The target was a bacterial protein of the GYD family, possibly a single domain of it. Its binding site was a mostly helical surface, where charged side chains surrounded a few hydrophobic ones.

Target sequence: MPTYVTLWKYTRDGLMDMKNTPERYEAVKKIISDAGGKLLSIYGLIGEYDVITIMEMPDEKVAASTVLRICSKGRIVSRTMTALSIDDFLKITKEV

The starting binder, an antibody Fv: VH: QVQLQESGPGLVKPSQTLSLSCTVSGGSVNDGFYTWSWIRQYPGKGLEWIGYILDEDKIKYNPSLKSRITISQHTSENQFSLKLNSVTVADTAVYYCARREVIFGPADEFDIWGQGTMVTVSS VL: QSVLTQPPSASGSPGQSVTISCTGTSSDVEDLDGVSWYQHHPGKAPKLIISEVDKRPSGVPDRFSGSKSGNTASLTVSGLQAEDEAEYYCSSLDDNRNTVFGGGTKLTVL

A model of the two together, with the target as the first chain:
Amino acid sequence: MPTYVTLWKYTRDGLMDMKNTPERYEAVKKIISDAGGKLLSIYGLIGEYDVITIMEMPDEKVAASTVLRICSKGRIVSRTMTALSIDDFLKITKEV
Amino acid sequence: QVQLQESGPGLVKPSQTLSLSCTVSGGSVNDGFYTWSWIRQYPGKGLEWIGYILDEDKIKYNPSLKSRITISQHTSENQFSLKLNSVTVADTAVYYCARREVIFGPADEFDIWGQGTMVTVSS
Amino acid sequence: QSVLTQPPSASGSPGQSVTISCTGTSSDVEDLDGVSWYQHHPGKAPKLIISEVDKRPSGVPDRFSGSKSGNTASLTVSGLQAEDEAEYYCSSLDDNRNTVFGGGTKLTVL
């Protein structure tokens, strides 16, 4: 399955309910799993972004729909990147 | 449109188990964006939250009732259920099922409720 | 014992304004940042009327408003109408993230 890295930033409204983070974490794990994906890693960040997730998803349509639905309430915004394993990335750089 | 409907017996004898189901229509009980709650109102008292289910691995119970409660999800029937063991007259109430959004929505917003079902505990 | 205290009753005449209070324990000020209010007519399902202190869900008349000062949240019903006669409950999370409801306020329209 392809790997996606998403950087998340709380909006003003999202910052007002940060105490809900434990319930959100459990729900995000379920949402990704139900979509046929897997949450590989999640970290809280210090700086411009607030959370980073690394996940496998079946394809970019499933990844996009999941991220957009999470953002749909206006409490969090995101930037998503497709990621390659370091081994696959190095294979590609050898063919350049 | 999502709708919730409670079902179960209206009369239960003391010391027995109260069993209720909530049927979800127009949506999925397995939708990870929501938790599914049981809430009751005892005559002469206010509302009391009983507990919620996200899935079989994440369930939360009101500590005052925890030893007697089981909440379960039944995805094939699109339902979730409540079992309350060892009932007494104090468990006589109107029982509601309700939905709450958990992904970046308001923390304490039960946006959709069932109509409620009256349960009387009496000999 | 409820951690959210409401007056047991309130009243007003048609067209007037009434404010119902909901007071948390002194250590729980941040808990009221997510406070919600429910209108409950006997025999019907409770209805969410205010979320997150002051936000009205779609379909709730603008004569319902919410506010917060310190550890006290307030629901104000302006332009009272007969159908506003109901029980009103505030709700929030306690320190263990369990849902709690206030004791309820019976609003009478005189």

Numbering runs sequentially along each chain, and antibody residues are marked heavy or light. All structures and binding outcomes here came from computation, and none was measured. Each variant was compared with its parent, the best design up to that point.

The first variant combined heavy D31->E, heavy F33->K and light R97->N. Heavy D31 had formed a salt bridge with target R69, and heavy F33 had rested against target I31, R69 and I70. Light R97 had hydrogen-bonded to target K19 and N20 and paired with E23. Predicted affinity was greatly reduced, and the complex could not be modelled reliably. Lysine probably suited a hydrophobic patch beside an arginine poorly, but any of the edits could have contributed.

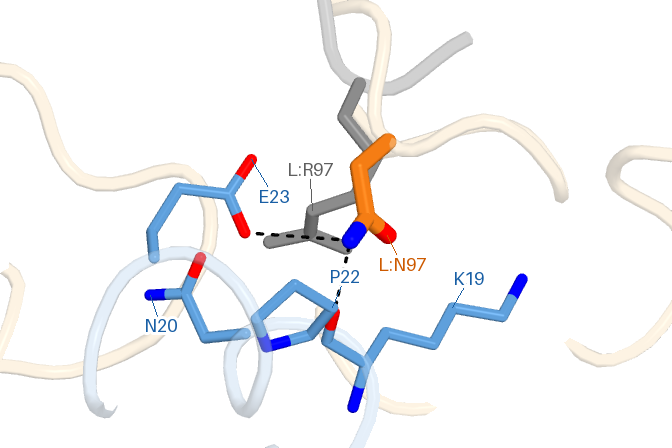
Light R97->N beside target K19, N20, P22 and E23, with the old side chain in gray, the new one in orange and target residues in blue. Here and below, any dashes link polar atoms that lie close in one sampled model; the text counts only contacts that most of the models share.

Heavy F33->L changed only the ring lying against target I31, R69 and I70. Relative to the parent, predicted affinity fell sharply, and no dependable binding arrangement emerged. Leucine is also hydrophobic, so the patch seemed to need the size or flat face of phenylalanine.

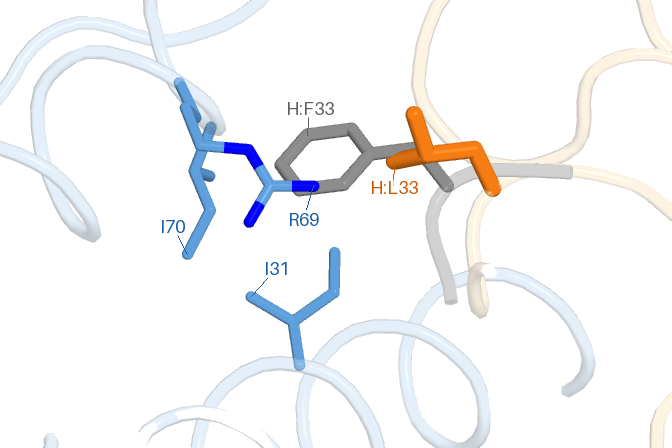
Heavy F33->L with target I31, R69 and I70.

Heavy F33->I replaced the same ring, together with heavy L54->P and A107->Y. Heavy L54 had leaned on target E26 and K30, while heavy A107 had grazed target N20. The parent was predicted to be the better binder by far, and the variant's placement was uncertain. Losing the ring might have been enough, although proline could also have distorted CDR-H2.

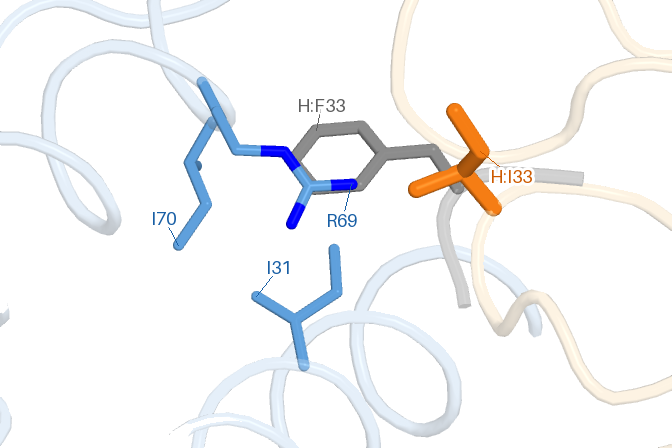
Heavy F33->I with target I31, R69 and I70.

Heavy D55->L and light E52->Q removed two acids. Heavy D55 had lain against target K30, and light E52 had formed a salt bridge with target R75 while sitting near the like-charged D17. Modelled affinity slipped a long way, leaving no trustworthy structure. Either acid may have been needed to complement its basic neighbour.

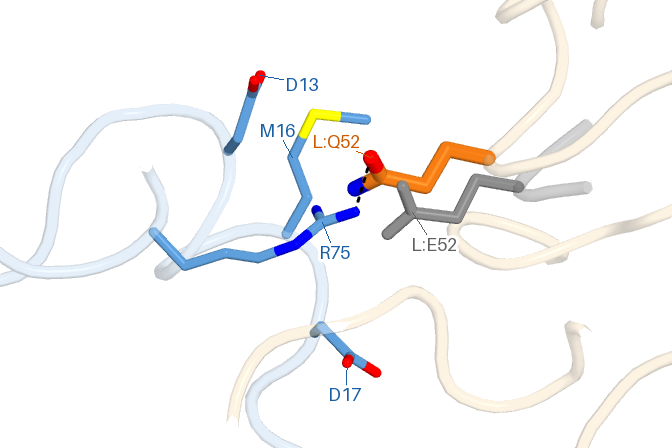
Light E52->Q with target D13, M16, D17 and R75.

Heavy P106->E altered a CDR-H3 residue that had only brushed target R75. Predicted affinity was essentially unchanged, and the parent was kept. The glutamate sat near target D17, an unfavourable pairing, and light R97 lost its packing against target K19. Light K55, however, no longer lay near the like-charged target R75, so the effects may have cancelled.

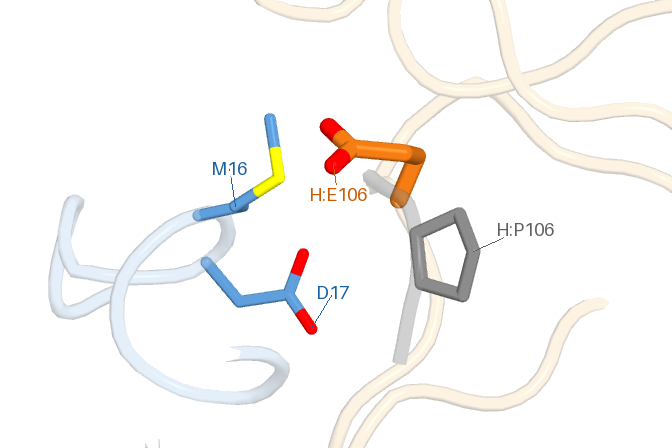
Heavy P106->E with target M16 and D17, the old binder overlaid on the new pose.

Heavy T35->D changed a residue with no consistent target contact. Predicted affinity fell steeply, and the binder found no reliable position. The contacts did not explain this; perhaps the new charge disturbed the support beneath the heavy-chain loops.

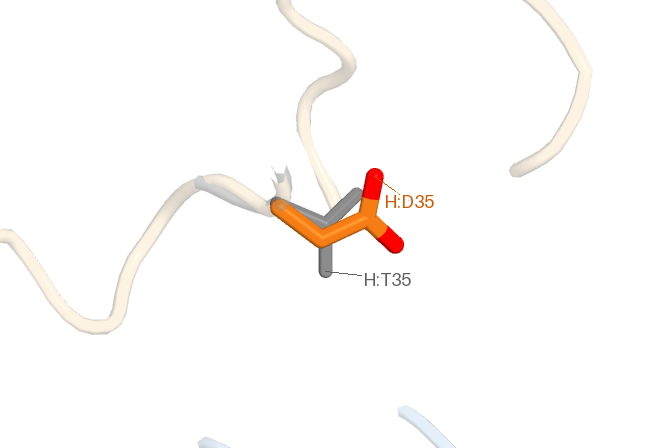
Heavy T35->D, with no target residue close enough to be drawn.

Heavy Y34->D replaced a ring that had made only glancing contact with target R69. The parent was expected to bind far better, and the variant gave no credible complex. An acid near arginine might look attractive, but the ring probably mattered more for shaping CDR-H1.

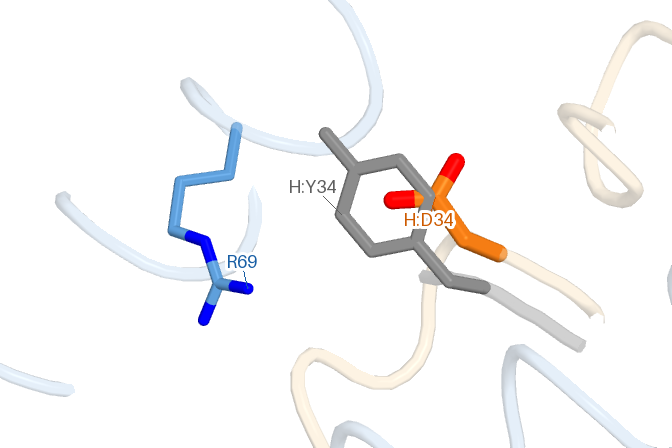
Heavy Y34->D with target R69.

Heavy F33->V and Y34->S removed both adjacent rings, the first from target I31, R69 and I70 and the second from the fringe of R69. Computed affinity dropped heavily, again without a dependable structure. This fitted the earlier losses at each position, although their shares could not be separated.

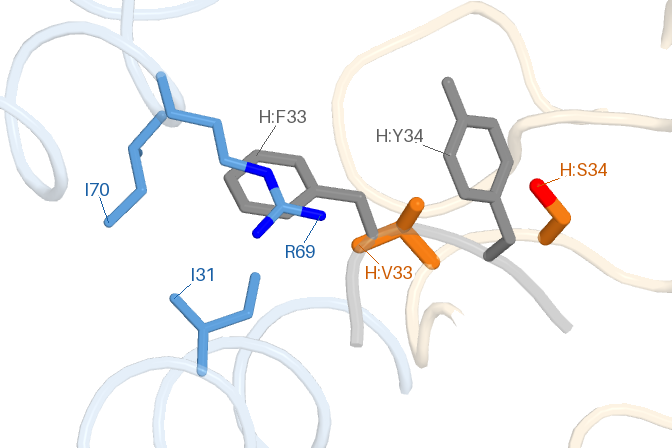
Heavy F33->V and Y34->S with target I31, R69 and I70.

Heavy K58->N shortened a CDR-H2 side chain that had rested against target E26. Predicted affinity improved, and this variant became the parent. Asparagine kept the contact, and heavy L54 now also reached target A27. The lysine had formed no salt bridge with E26, so a shorter, neutral residue may have let the loop settle closer at little cost.

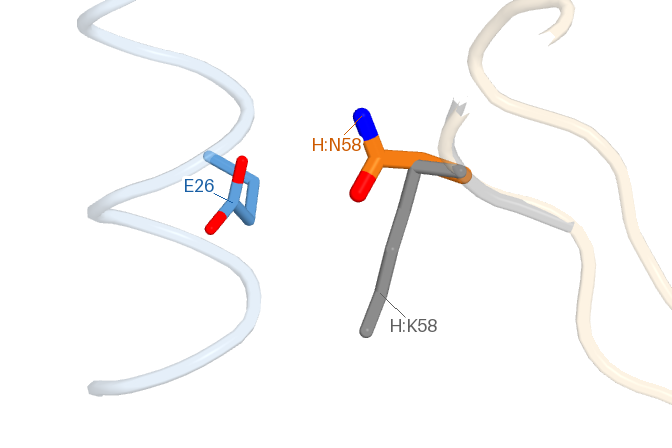
Heavy K58->N with target E26.

Heavy F104->M changed the tip of CDR-H3. The phenylalanine had touched target Y10, R24, I70, R75 and I76, and its backbone had hydrogen-bonded to R75. Predicted affinity rose, and the edit was carried forward. Methionine gave up target Y10 and I70 but kept the rest, including the hydrogen bond. The ring may have been too bulky for the loop to sit comfortably.

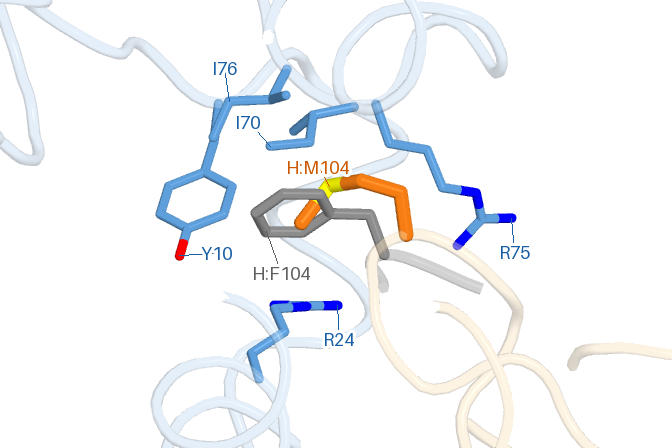
Heavy F104->M with target Y10, R24, I70, R75 and I76.

Heavy A107->P altered a residue in light contact with target D17 and N20. The parent was predicted to remain the better binder, so it stayed. Proline skimmed the same residues, leaving the loss unexplained by contacts. Its rigid backbone may have fitted this particular version of the loop poorly.

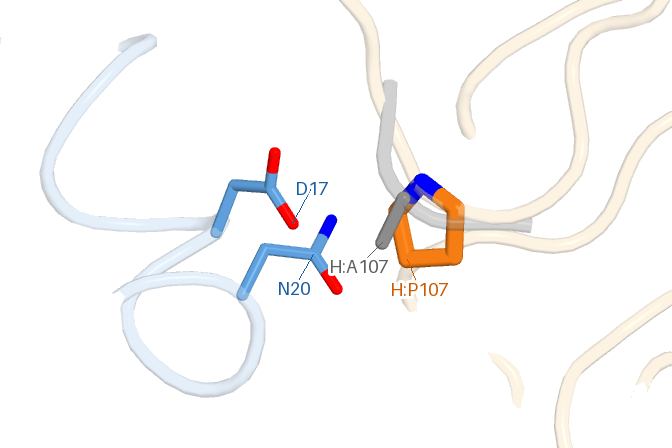
Heavy A107->P with target D17 and N20.

Light G34->H added a side chain where there had been no lasting target contact. Modelled affinity was preserved, and the edit was not retained. Histidine met target D17 and hydrogen-bonded to it. Meanwhile, target E23 exchanged its salt bridge with light R97 for one with heavy R100, plus a hydrogen bond to heavy Y52. These gains and losses may have balanced.

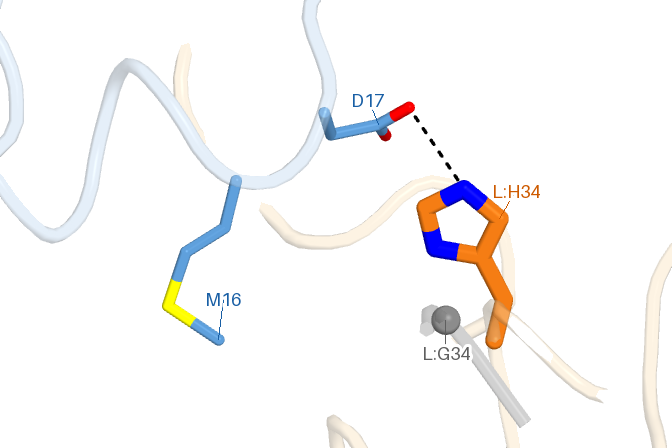
Light G34->H with target M16 and D17.

Heavy Y52->N removed a ring that had just reached target E23. Predicted affinity was about the same, so the parent stood. Asparagine made no persistent contact, and target E23 again switched from light R97 to heavy R100. Heavy N30 gained a hydrogen bond to target D34 and heavy V102 met target A27, possibly offsetting what light R97 lost.

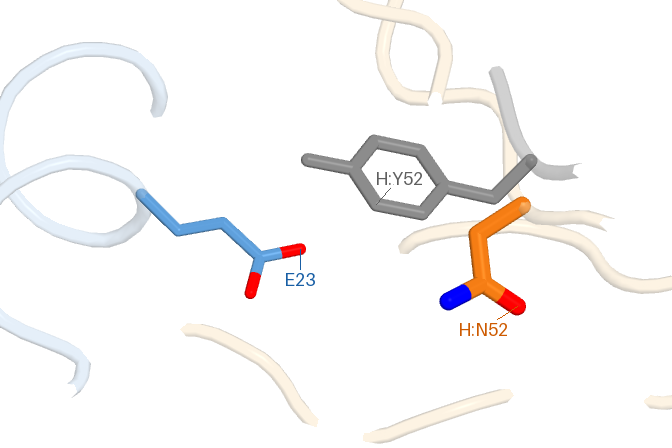
Heavy Y52->N with target E23.

Heavy D55->L returned, this time with light E52->M, again removing the acids beside target K30 and R75. Predicted affinity fell far below the parent's. Leucine still touched K30, and methionine lay against target M16 and R75, but the salt bridge was gone. Heavy N30 lost its backbone hydrogen bond to target K30, and heavy L54 and N58 lost contacts on the same helix. Hydrophobic contact apparently could not replace charge pairing, though neither acid was tested alone.

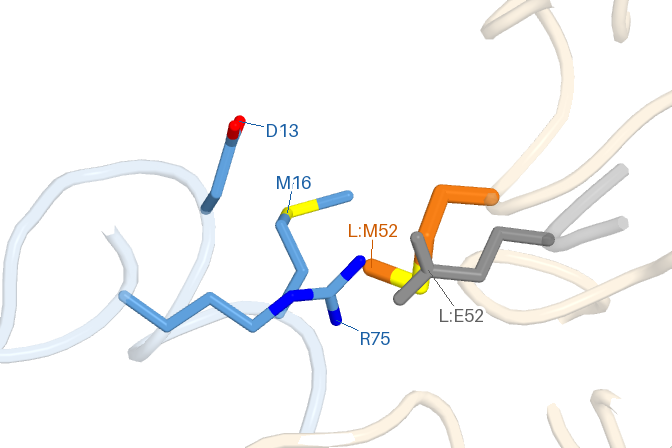
Light E52->M with target D13, M16 and R75.

Heavy Y34->F, M104->G and A107->P came together. Heavy Y34 had grazed target R69, and heavy A107 had grazed target D17 and N20. Heavy M104 had touched target R24, R75 and I76, with a backbone hydrogen bond to R75. The variant was predicted to outperform the parent, and all three edits were kept. Phenylalanine preserved the ring, glycine preserved the hydrogen bond, and proline settled against target N20. Heavy F33 also reached target K73, while heavy Y52 and R100 took over target E23 from light R97. Since proline alone had been unfavourable, glycine may have given the loop freedom to accommodate it, but no single edit could be credited.

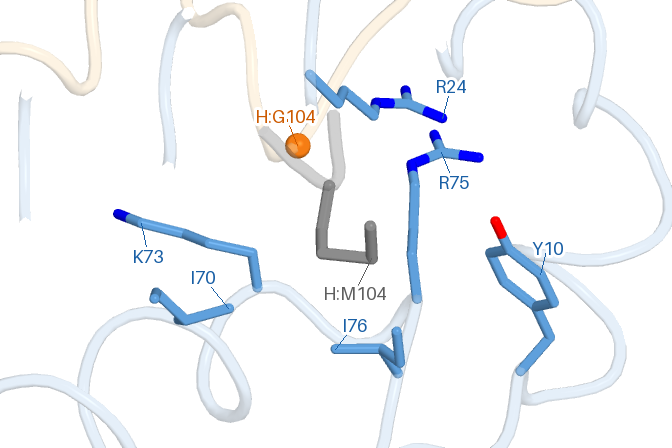
Heavy M104->G with target Y10, R24, I70, K73, R75 and I76.

Light G34->H was then paired with light L93->V, at positions that had both lacked regular target contact. Computed affinity climbed, and this became the parent. Histidine lay against target D17 and now hydrogen-bonded to N20, while valine stayed out of contact. Light K55 lost its salt bridge to target D13, and light R97 sat near the like-charged target K19. Histidine alone had been neutral in an earlier parent, so the gain may have depended on the altered CDR-H3, the valine or both.

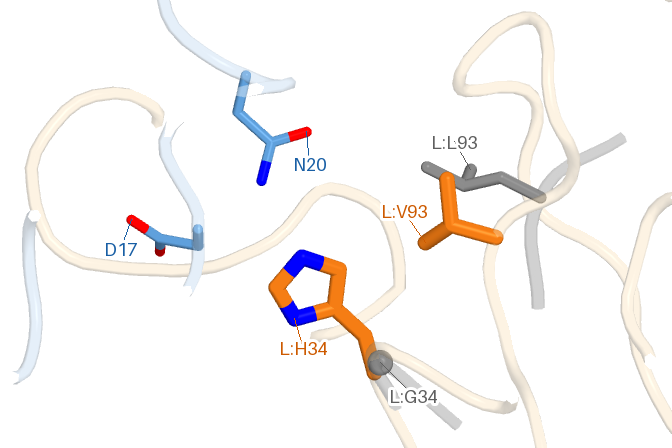
Light G34->H and L93->V with target D17 and N20.

Heavy R100->K and G105->R changed the residue paired with target E23 and a glycine whose backbone had hydrogen-bonded to target R24. Predicted affinity was greatly reduced. Lysine held no stable contact, and the new arginine merely brushed target N20 and R24. Light R97 regained E23, but heavy Y52 and light H34 lost their hydrogen bonds, and heavy I103 lost its packing against R24. A bulky positive residue beside R24 may have displaced the loop, and lysine may have been a poorer partner for E23.

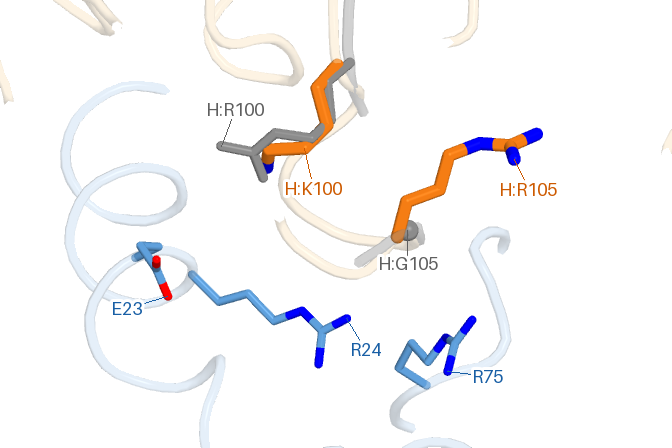
Heavy G105->R and R100->K with target E23, R24 and R75.

The best design overall carried heavy Y34->F, K58->N, F104->G and A107->P, with light G34->H and L93->V. It was predicted to bind far better than the starting antibody, with a confidently modelled interface.

Final sequence: VH: QVQLQESGPGLVKPSQTLSLSCTVSGGSVNDGFFTWSWIRQYPGKGLEWIGYILDEDNIKYNPSLKSRITISQHTSENQFSLKLNSVTVADTAVYYCARREVIGGPPDEFDIWGQGTMVTVSS VL: QSVLTQPPSASGSPGQSVTISCTGTSSDVEDLDHVSWYQHHPGKAPKLIISEVDKRPSGVPDRFSGSKSGNTASLTVSGLQAEDEAEYYCSSVDDNRNTVFGGGTKLTVL

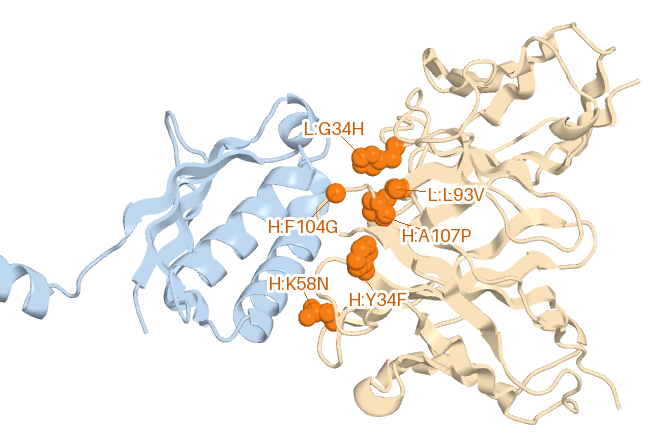
The final complex, with the target in pale blue, the binder in pale orange and side chains that differ from the start as orange spheres.

For this target, the predictions favoured phenylalanine at heavy 33, covering target I31, R69 and I70, with an aromatic neighbour at heavy 34. Heavy L54 and a short, neutral residue at heavy 58 suited the helix bearing target E26, A27 and K30. In CDR-H3, they favoured hydrophobic heavy V102 and I103 beside glycines at 104 and 105, with the backbone hydrogen-bonding to target R24 and R75.

Around this centre, the favoured design matched charges: heavy D31, heavy E101 and light E52 paired with target R69, K73 and R75, respectively, and heavy R100 with target E23. Heavy N30 and D55 attended target K30, while light H34 and R97 hydrogen-bonded to target N20. The predictions argued against non-aromatic replacements at heavy 33, aspartate at heavy 34 or 35, removing the heavy D55 and light E52 acids together, and combining lysine at heavy 100 with arginine at heavy 105. Proline at heavy 107 was favoured only in company with other edits.